Biochemist: A lone tryptophan stands among the aliphatic and acidic side chains of this site on YceD, the large ribosomal RNA subunit accumulation protein from Methylococcales.

The target sequence is: MVYRYHSRIMVEHLPERIDPLALAEKRRQFKGSLPLSQLVRLQEVLLNPDGLVRFELKFGKVGKLSMVTGYVEAELELQCQCCLGPIAWLVSNQVKLAVVSSIDEADLLPESCDPLLLEEETISLADILQEELLLAIPSIPQHGQCDASAAPREELAQTPDTPKRPNPFAVLAEMKK

The starting minibinder, 78 residues long, is: GRPFIISKQRAYKRDYTYYVKFLDNGFRVYEFTDKPGYKRYTYPLKNSEFYYDKETRKYYLAFYDNFGNLIELELELQ

Folding the sequences together gives this model.
């Protein structure tokens, strides 16, 4: 008998809600994948809900800090703001979060980590993944070869007396002139 | 310490909230779209532009993000 798994480990072994402080004390980890279609806020920005986020989240302590470390990986289909066609946006990011209770506490963190603001005792595991993906999306998605119609018109407030500085990402706009 | 200044803007189908804190030699930006996590960045002032627009009576802060895009924040000062 061959047992077929619709092998979303998250379906059977991934908790929906977690206590990050308790998990850090217990040094627990989660590894698996989640359908992008289950990430409701992310779906609002995707052209195609198909696909998976793959992840590993390790909870632990570094000194007094409760930390979440690991990775998130996904291919997101975004809309180019220049031509309105699809972009295959690859996310392959390290996760390094420190649990904090306030943004003032976040100011004390090392530069190498980001704050995870814990407003309640528990938090959605999927929400951690979703926020990592949402913040990995550029504010202006566009193809590299998509032309100067998406190019910056000027820097701030069109300051013609300011010497123009070369900017590697603004070179495409300058080439159209 | 110094107070956080809030700015909200919409880009690519999502609302972003920024908390900005000015430092002695720069500024720090905490970025999120909802919750629970923030991305934190520290920028020097020399590579940004901070100004007051007399018509709107508001302060603005502009800088380049991690993707090289120009971000202009309308700062809501208390």
């Amino acid at each position: 008998m061959v047992y077929r798994y619709h092998s979303r480990i998250m379906v059977e072994h991934l908790p929906e809600r977690i206590d990050p402080l308790a998990l850090a004390e217990k040094r627990r980890q989660f590894k698996g994948s989640l359908p992008l279609s289950q990430l409701v806020r992310l779906q609002e920005v995707l052209l195609n809900p198909d696909g998976l986020v793959r992840f590993e989240l390790k909870f632990g302590k570094v000194g007094k800090l409760s930390m979440v470390t690991g990775y998130v990986e996904a291919e997101l289909e975004l809309q180019c703001q220049c031509c309105l066609g699809p972009i295959a946006w690859l996310v392959s990011n390290q996760v390094k979060l420190a649990v904090v209770s306030s943004i003032d506490e976040a100011d004390l963190l090392p530069e190498s980590c980001d704050p995870l603001l814990l407003e309640e005792e528990t938090i959605s595991l999927a929400d951690i993944l979703q926020e990592e993906l949402l913040l990995a999306i550029p504010s202006i998605p566009q193809h590299g070869q998509c032309d100067a119609s998406a190019a910056p018109r000027e820097e701030l407030a069109q300051t013609p007396d300011t010497p123009k500085r070369p900017n590697p990402f603004a070179v495409l706009a300058e080439m159209k002139k | 310490g110094r107070p956080f200044i809030i700015s909200k803007q919409r880009a690519y189908k999502r609302d972003y909230t920024y908390y900005v804190k000015f430092l002695d030699n720069g500024f720090r930006v905490y970025e999120f779209t909802d919750k629970p996590g923030y991305k934190r960045y520290t920028y020097p002032l020399k590579n940004s532009e901070f100004y007051y627009d007399k018509e709107t009576r508001k302060y603005y802060l502009a800088f380049y993000d991690n993707f090289g895009n120009l971000i202009e924040l309308e700062l809501e000062l208390q």

How is each candidate judged?

Structural biologist: Structures and outcomes alike are computed rather than measured, with each predicted complex assessed where the proteins meet. Every candidate is made from the template, the best design so far, and compared with it. Mutations are always in the binder.

Biochemist: What does Phe50 to Leu do?

Structural biologist: It scores about level with the template and is not kept. Phe50, in the binder's fifth strand, has no consistent partner, and leucine only grazes the target's Pro168, so the interface hardly changes.

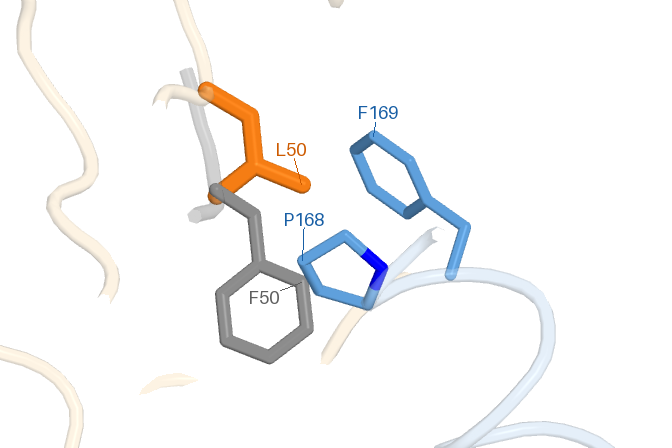
Phe50 to Leu, with the old side chain gray, the new one orange, and target residues Pro168 and Phe169 blue. Only one of the repeated predictions is pictured each time, with dashes for its possible hydrogen bonds; some don't hold up in repeat predictions, and the text doesn't count them.

Biochemist: And Gly68 to Val?

Structural biologist: That scores far below the template. Gly68, in the binder's seventh strand, makes no lasting contact, and the candidate cannot be placed reliably on the target. Glycine may allow a backbone shape that branched valine resists, but that is an inference.

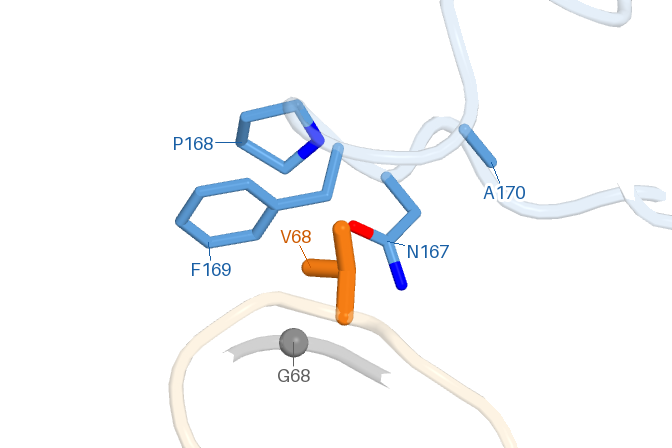
Gly68 to Val, overlaid on the template's pose near target residues Asn167 to Ala170.

Biochemist: What about Ala11 to Gln with Ile71 to Tyr?

Structural biologist: The pair scores far below the template. The binder's Ala11, in the first strand, rests against the target's Ser139, which Ile71 brushes from the seventh. The candidate has no trustworthy predicted arrangement. Larger side chains might crowd that spot, though neither mutation can be singled out.

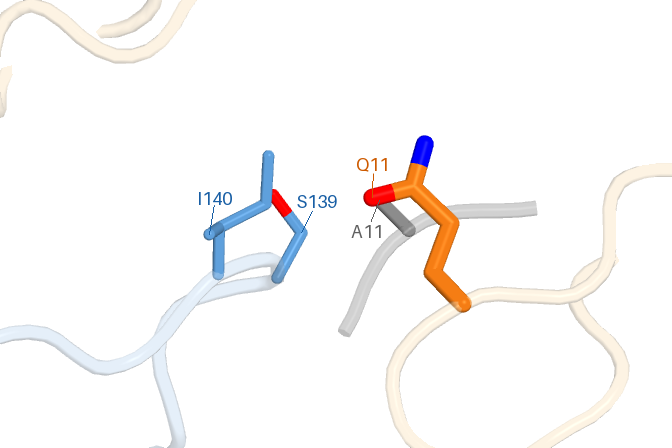
Ala11 to Gln, with target residues Ser139 and Ile140.

Biochemist: How do Lys13 to Pro and Asp34 to Ser fare?

Structural biologist: Together they score below the template. Both sit in loops. Proline keeps lysine's contact with the target's Val45, while serine trades a salt bridge to the target's Arg41 for hydrogen bonds to Arg41 and Glu131. The binder's Lys35 gains a salt bridge to target Glu119, but its Ala11 leaves Ser139, and its Tyr12 loses Leu78 and a bond to the Val45 backbone. Proline may distort its loop, or the lost charge pair may matter.

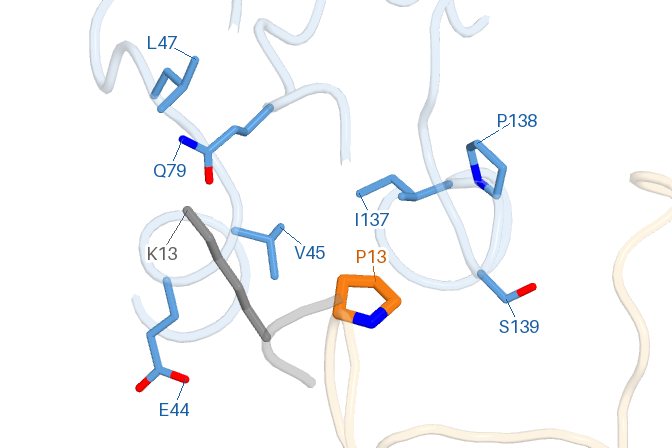
Lys13 to Pro, with target residues including Glu44, Val45 and Gln79.

Biochemist: What happens with Tyr12 to Thr?

Structural biologist: It scores far below the template. This loop tyrosine lies against the target's Leu78, Gln79, Gln81, Ile137 and Pro141, and hydrogen bonds to the backbone of Val45 and Gln79. With threonine, the binder's placement becomes uncertain. Threonine keeps a hydroxyl but probably lacks the reach and broad surface this patch needs.

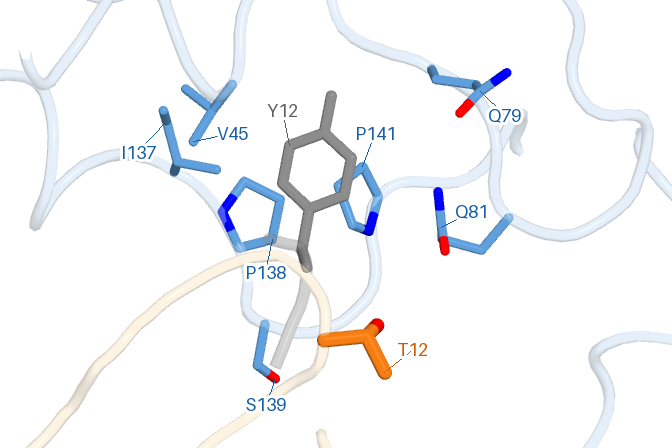
Tyr12 to Thr, overlaid on the template's pose beside target residues including Val45, Gln79 and Ile137.

Biochemist: And Lys39 to Val?

Structural biologist: This also scores far below the template. From the fourth strand, the binder's Lys39 forms salt bridges with the target's Asp114 and Glu132 and leans on Leu135. Valine is short and uncharged, which plausibly explains why no dependable pose emerges.

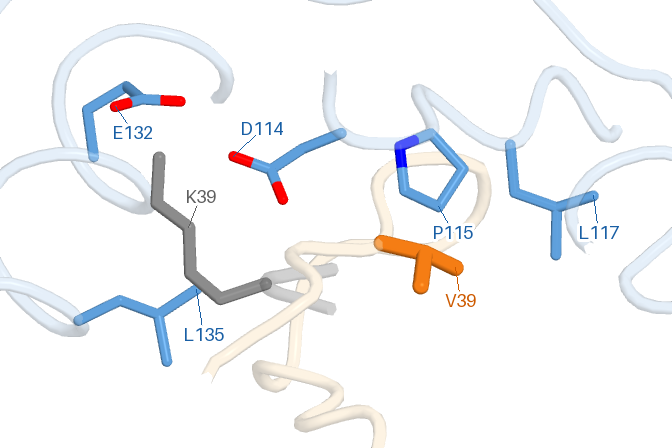
Lys39 to Val, overlaid on the template's pose near target residues Asp114, Glu132 and Leu135.

Biochemist: What comes of Arg14 to Tyr?

Structural biologist: A score far below the template. The binder's Arg14, in the second strand, lies along the target's Val45 and Leu134. A rigid ring may not fit where a flexible chain does, but the new complex is too uncertain to show that.

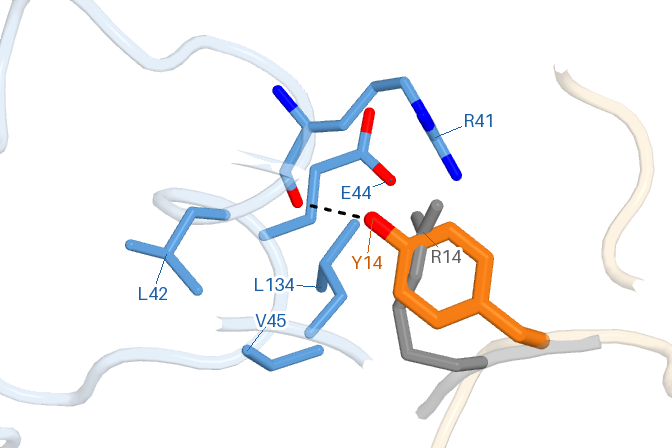
Arg14 to Tyr, with target residues including Glu44, Val45 and Leu134.

Biochemist: How about Lys35 to Asn?

Structural biologist: It scores above the template and takes its place. The loop lysine only skims the target's Arg41, Asp127 and Glu131, whereas asparagine sits against Glu131 and hydrogen bonds to it. The short amide seems to suit that distance. Elsewhere, the binder's Phe67 gains target Ala136, and its Tyr12 gains packing with Val45 while losing it with Gln79.

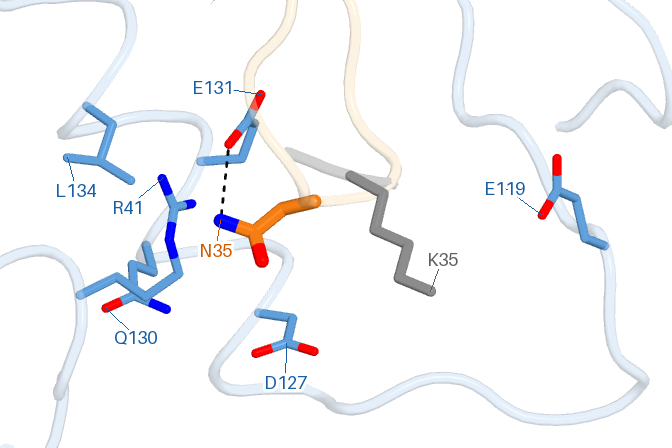
Lys35 to Asn, with target residues including Arg41, Asp127 and Glu131.

Biochemist: What do Glu31 to Leu and Tyr38 to Val give?

Structural biologist: They score above the template, and both carry forward. In the third strand, leucine meets the target's Leu135 just as glutamate does. The loop valine retains tyrosine's packing and backbone hydrogen bond with the target's Pro115, but gives up Ile103 and Leu117. Removing a charge beside a hydrophobic residue may help, although the two effects cannot be separated.

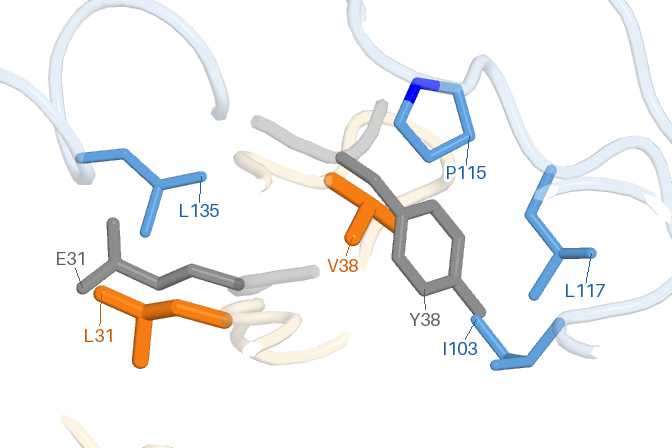
Tyr38 to Val and Glu31 to Leu, with target residues Ile103, Pro115, Leu117 and Leu135.

Biochemist: And Phe32 to Tyr with Ser48 to Glu?

Structural biologist: That candidate scores far below the template. Either ring in the binder's third strand only brushes the target's Glu131 and Leu135. The loop glutamate grazes target Pro168, where serine has no regular partner, and the binder's Lys39 adds packing against target Asp114. These small changes do not explain the drop.

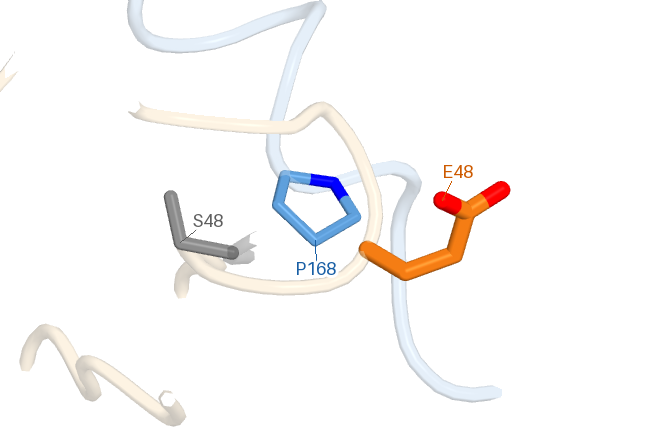
Ser48 to Glu near target Pro168, with the old binder overlaid on the new pose.

Biochemist: What about Leu31 to Trp with Pro36 to His?

Structural biologist: This pair scores above the template and becomes the new one. Tryptophan touches the target's Leu135 more lightly than leucine does. Proline contacts the target's Leu116 and bonds to the Leu117 backbone, while histidine lies against Ile123, Asp127 and Ile128, and the binder's Asn35 takes over the backbone bond. The reseated loop may outweigh two apparent costs: binder Asp34 approaches the like-charged target Glu131, and binder Tyr30 loses target Ala106. Neither mutation is tested alone.

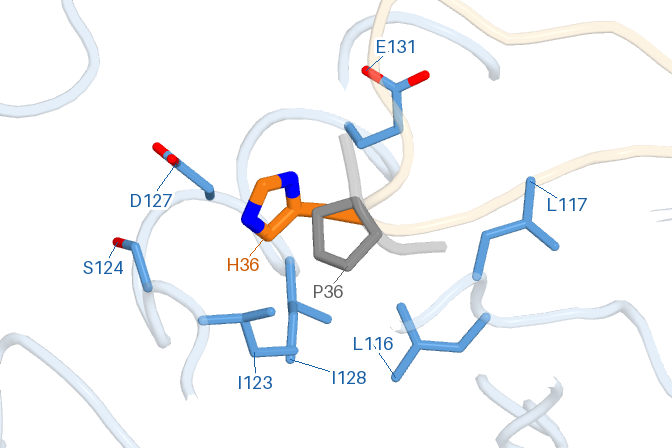
Pro36 to His, with target residues including Leu117, Ile123, Asp127 and Ile128.

Biochemist: How does Gly37 to Ile fare?

Structural biologist: It scores below the template. The loop glycine makes only glancing contacts, whereas isoleucine presses against the target's Leu97, Ile128, Glu131, Glu132 and Leu135, with a backbone bond to Glu131. But the binder shifts. Although its His36 gains hydrogen bonds, its Phe4 loses target Asp104 and Asp107, and its Tyr30 loses Pro115. Filling this space apparently costs fit elsewhere.

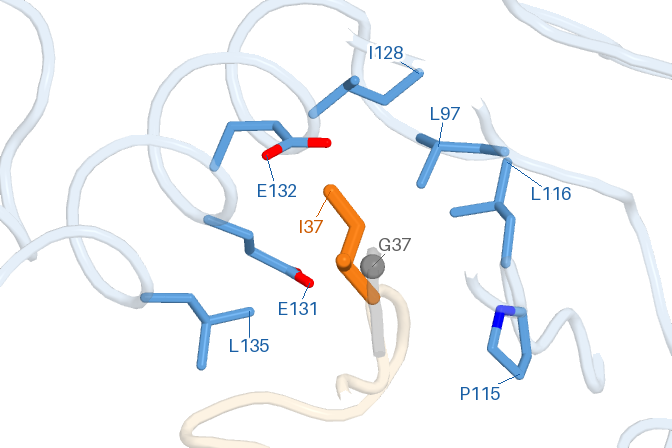
Gly37 to Ile, with target residues including Leu97, Ile128, Glu131 and Leu135.

Biochemist: And Phe22 to Tyr with Phe32 to Leu?

Structural biologist: They score far below the template. The binder's Phe22, in the second strand, rests on the target's Leu172, and its Phe32 skims Glu131 and Leu135. Neither replacement holds a contact. The pose moves, and the binder's Phe4, Tyr12 and Arg14 all lose interactions. Both candidates that alter Phe32 fall steeply, so it might support the binder's fold, but each carries another mutation.

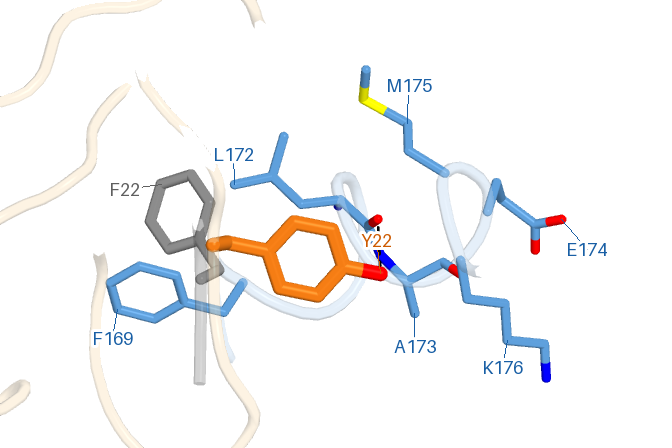
Phe22 to Tyr, with target residues including Phe169, Leu172 and Met175.

Biochemist: What does Thr33 to Val do?

Structural biologist: Its score is below the template's. The loop threonine hydrogen bonds to the target's Arg41 and Glu131, while valine manages only a backbone bond to Arg41. Their shapes are similar, so the missing hydroxyl is the likely cause. Other contacts rearrange, with gains at the binder's Tyr16, Tyr30 and Phe32 and losses at its Phe4 and Lys13.

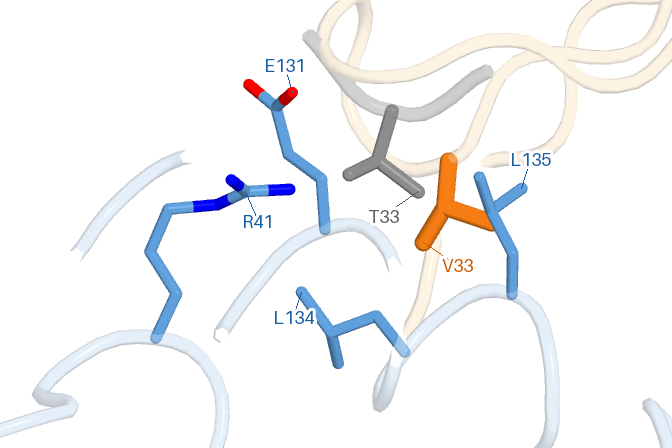
Thr33 to Val, with target residues Arg41, Glu131, Leu134 and Leu135.

Biochemist: And Glu76 to Asn?

Structural biologist: It scores far below the template. Neither residue engages the target from this loop. The binder's Arg40 gains target Glu111, but its Thr33 and Asp34 lose backbone bonds to Glu131, and its Asn35 loses the one to Leu117. Those losses may account for the fall, though the contacts do not show how this mutation causes them.

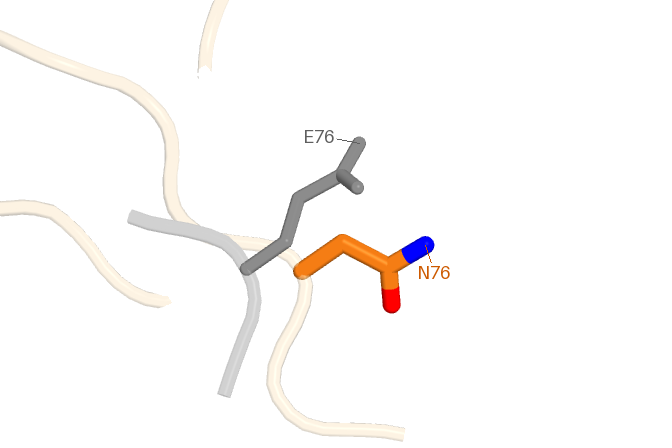
Glu76 to Asn, with no target residue near enough to be drawn.

Biochemist: How about Asn35 to Phe with Leu70 to Pro?

Structural biologist: The combination scores below the template. Phenylalanine lies against the target's Glu119 but lacks asparagine's hydrogen bonds to Glu119 and the Leu117 backbone. Proline grazes target Ile140, where leucine has no stable contact. The binder's His36 also loses target Ile128, and its Phe50 loses Pro168. Either the missing bonds or a proline straining the seventh strand could be responsible.

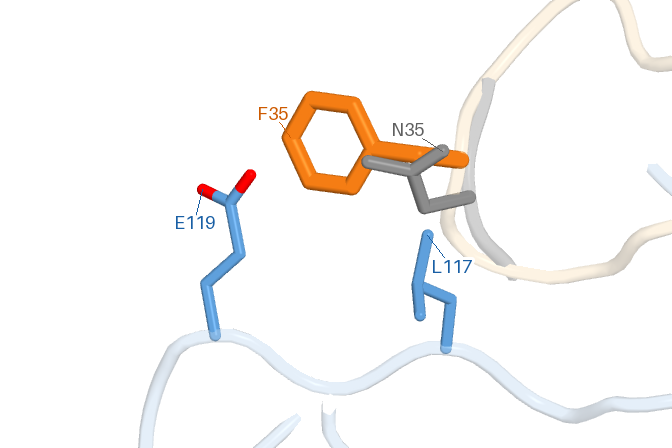
Asn35 to Phe, with target residues Leu117 and Glu119.

Biochemist: What happens when Thr33 to Val comes with Arg40 to Lys?

Structural biologist: That scores below the template. Valine again lacks threonine's side-chain bonds. In the fourth strand, arginine hydrogen bonds to the target backbone at Ala106, Leu109, Pro110 and Cys113 and nestles against Leu109 and Pro115. Lysine keeps only the bonds to Leu109 and Pro110, and the binder shifts. Arginine's broad tip looks better suited, but Thr33 to Val scores below the template by itself, so lysine's share is unclear.

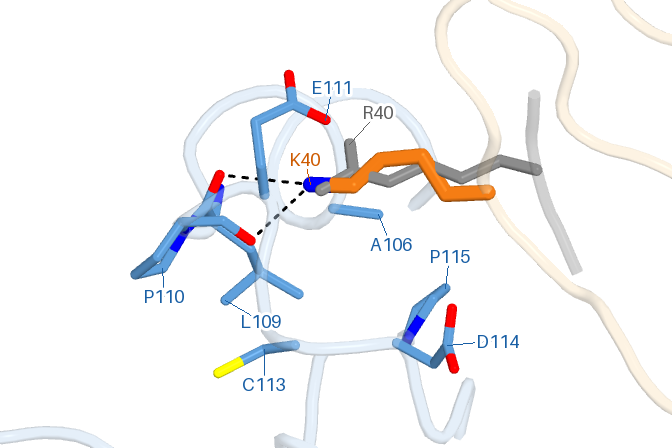
Arg40 to Lys, with target residues including Ala106, Leu109, Pro110 and Cys113.

Biochemist: Which design is best overall?

Structural biologist: The one combining Glu31 to Trp, Lys35 to Asn, Pro36 to His and Tyr38 to Val. It scores far above the start, and its interface is predicted with confidence.

Its sequence is: GRPFIISKQRAYKRDYTYYVKFLDNGFRVYWFTDNHGVKRYTYPLKNSEFYYDKETRKYYLAFYDNFGNLIELELELQ

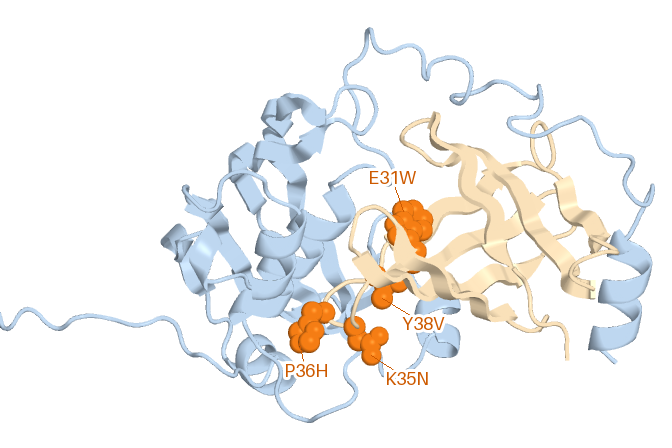
The whole final complex, with the target pale blue, the binder pale orange, and side chains that differ from the start as orange spheres.

Biochemist: So what does this target want from a binder?

Structural biologist: The predictions favor keeping the binder's Tyr12, Arg14 and Lys39, each of which suffers badly from the one replacement tried. That means a hydroxyl-bearing ring by the target's Val45 and Ile137, a long flexible side chain along Leu134, and a positive charge between Asp114 and Glu132. The modelled interface also uses the binder's Lys21, Arg28 and Tyr30 around target Asp107, its Arg40 against the target backbone, and its Phe67 against that lone tryptophan, Trp89, though none is tested alone.

The gains come from binder positions 31 to 38. There the predictions favor threonine at 33 and asparagine at 35 for hydrogen bonding, with glycine at 37. An uncharged, hydrophobic residue at 31, histidine at 36 and valine at 38 are favored too, but only as parts of paired mutations.

They argue against branched bulk at binder glycines 37 and 68, and against stripping hydrogen bonds from the loop facing the target's Arg41, Leu117 and Glu131. They also favor leaving the binder's Glu76, and possibly Phe32, alone, since a residue with little target contact is not necessarily free to change.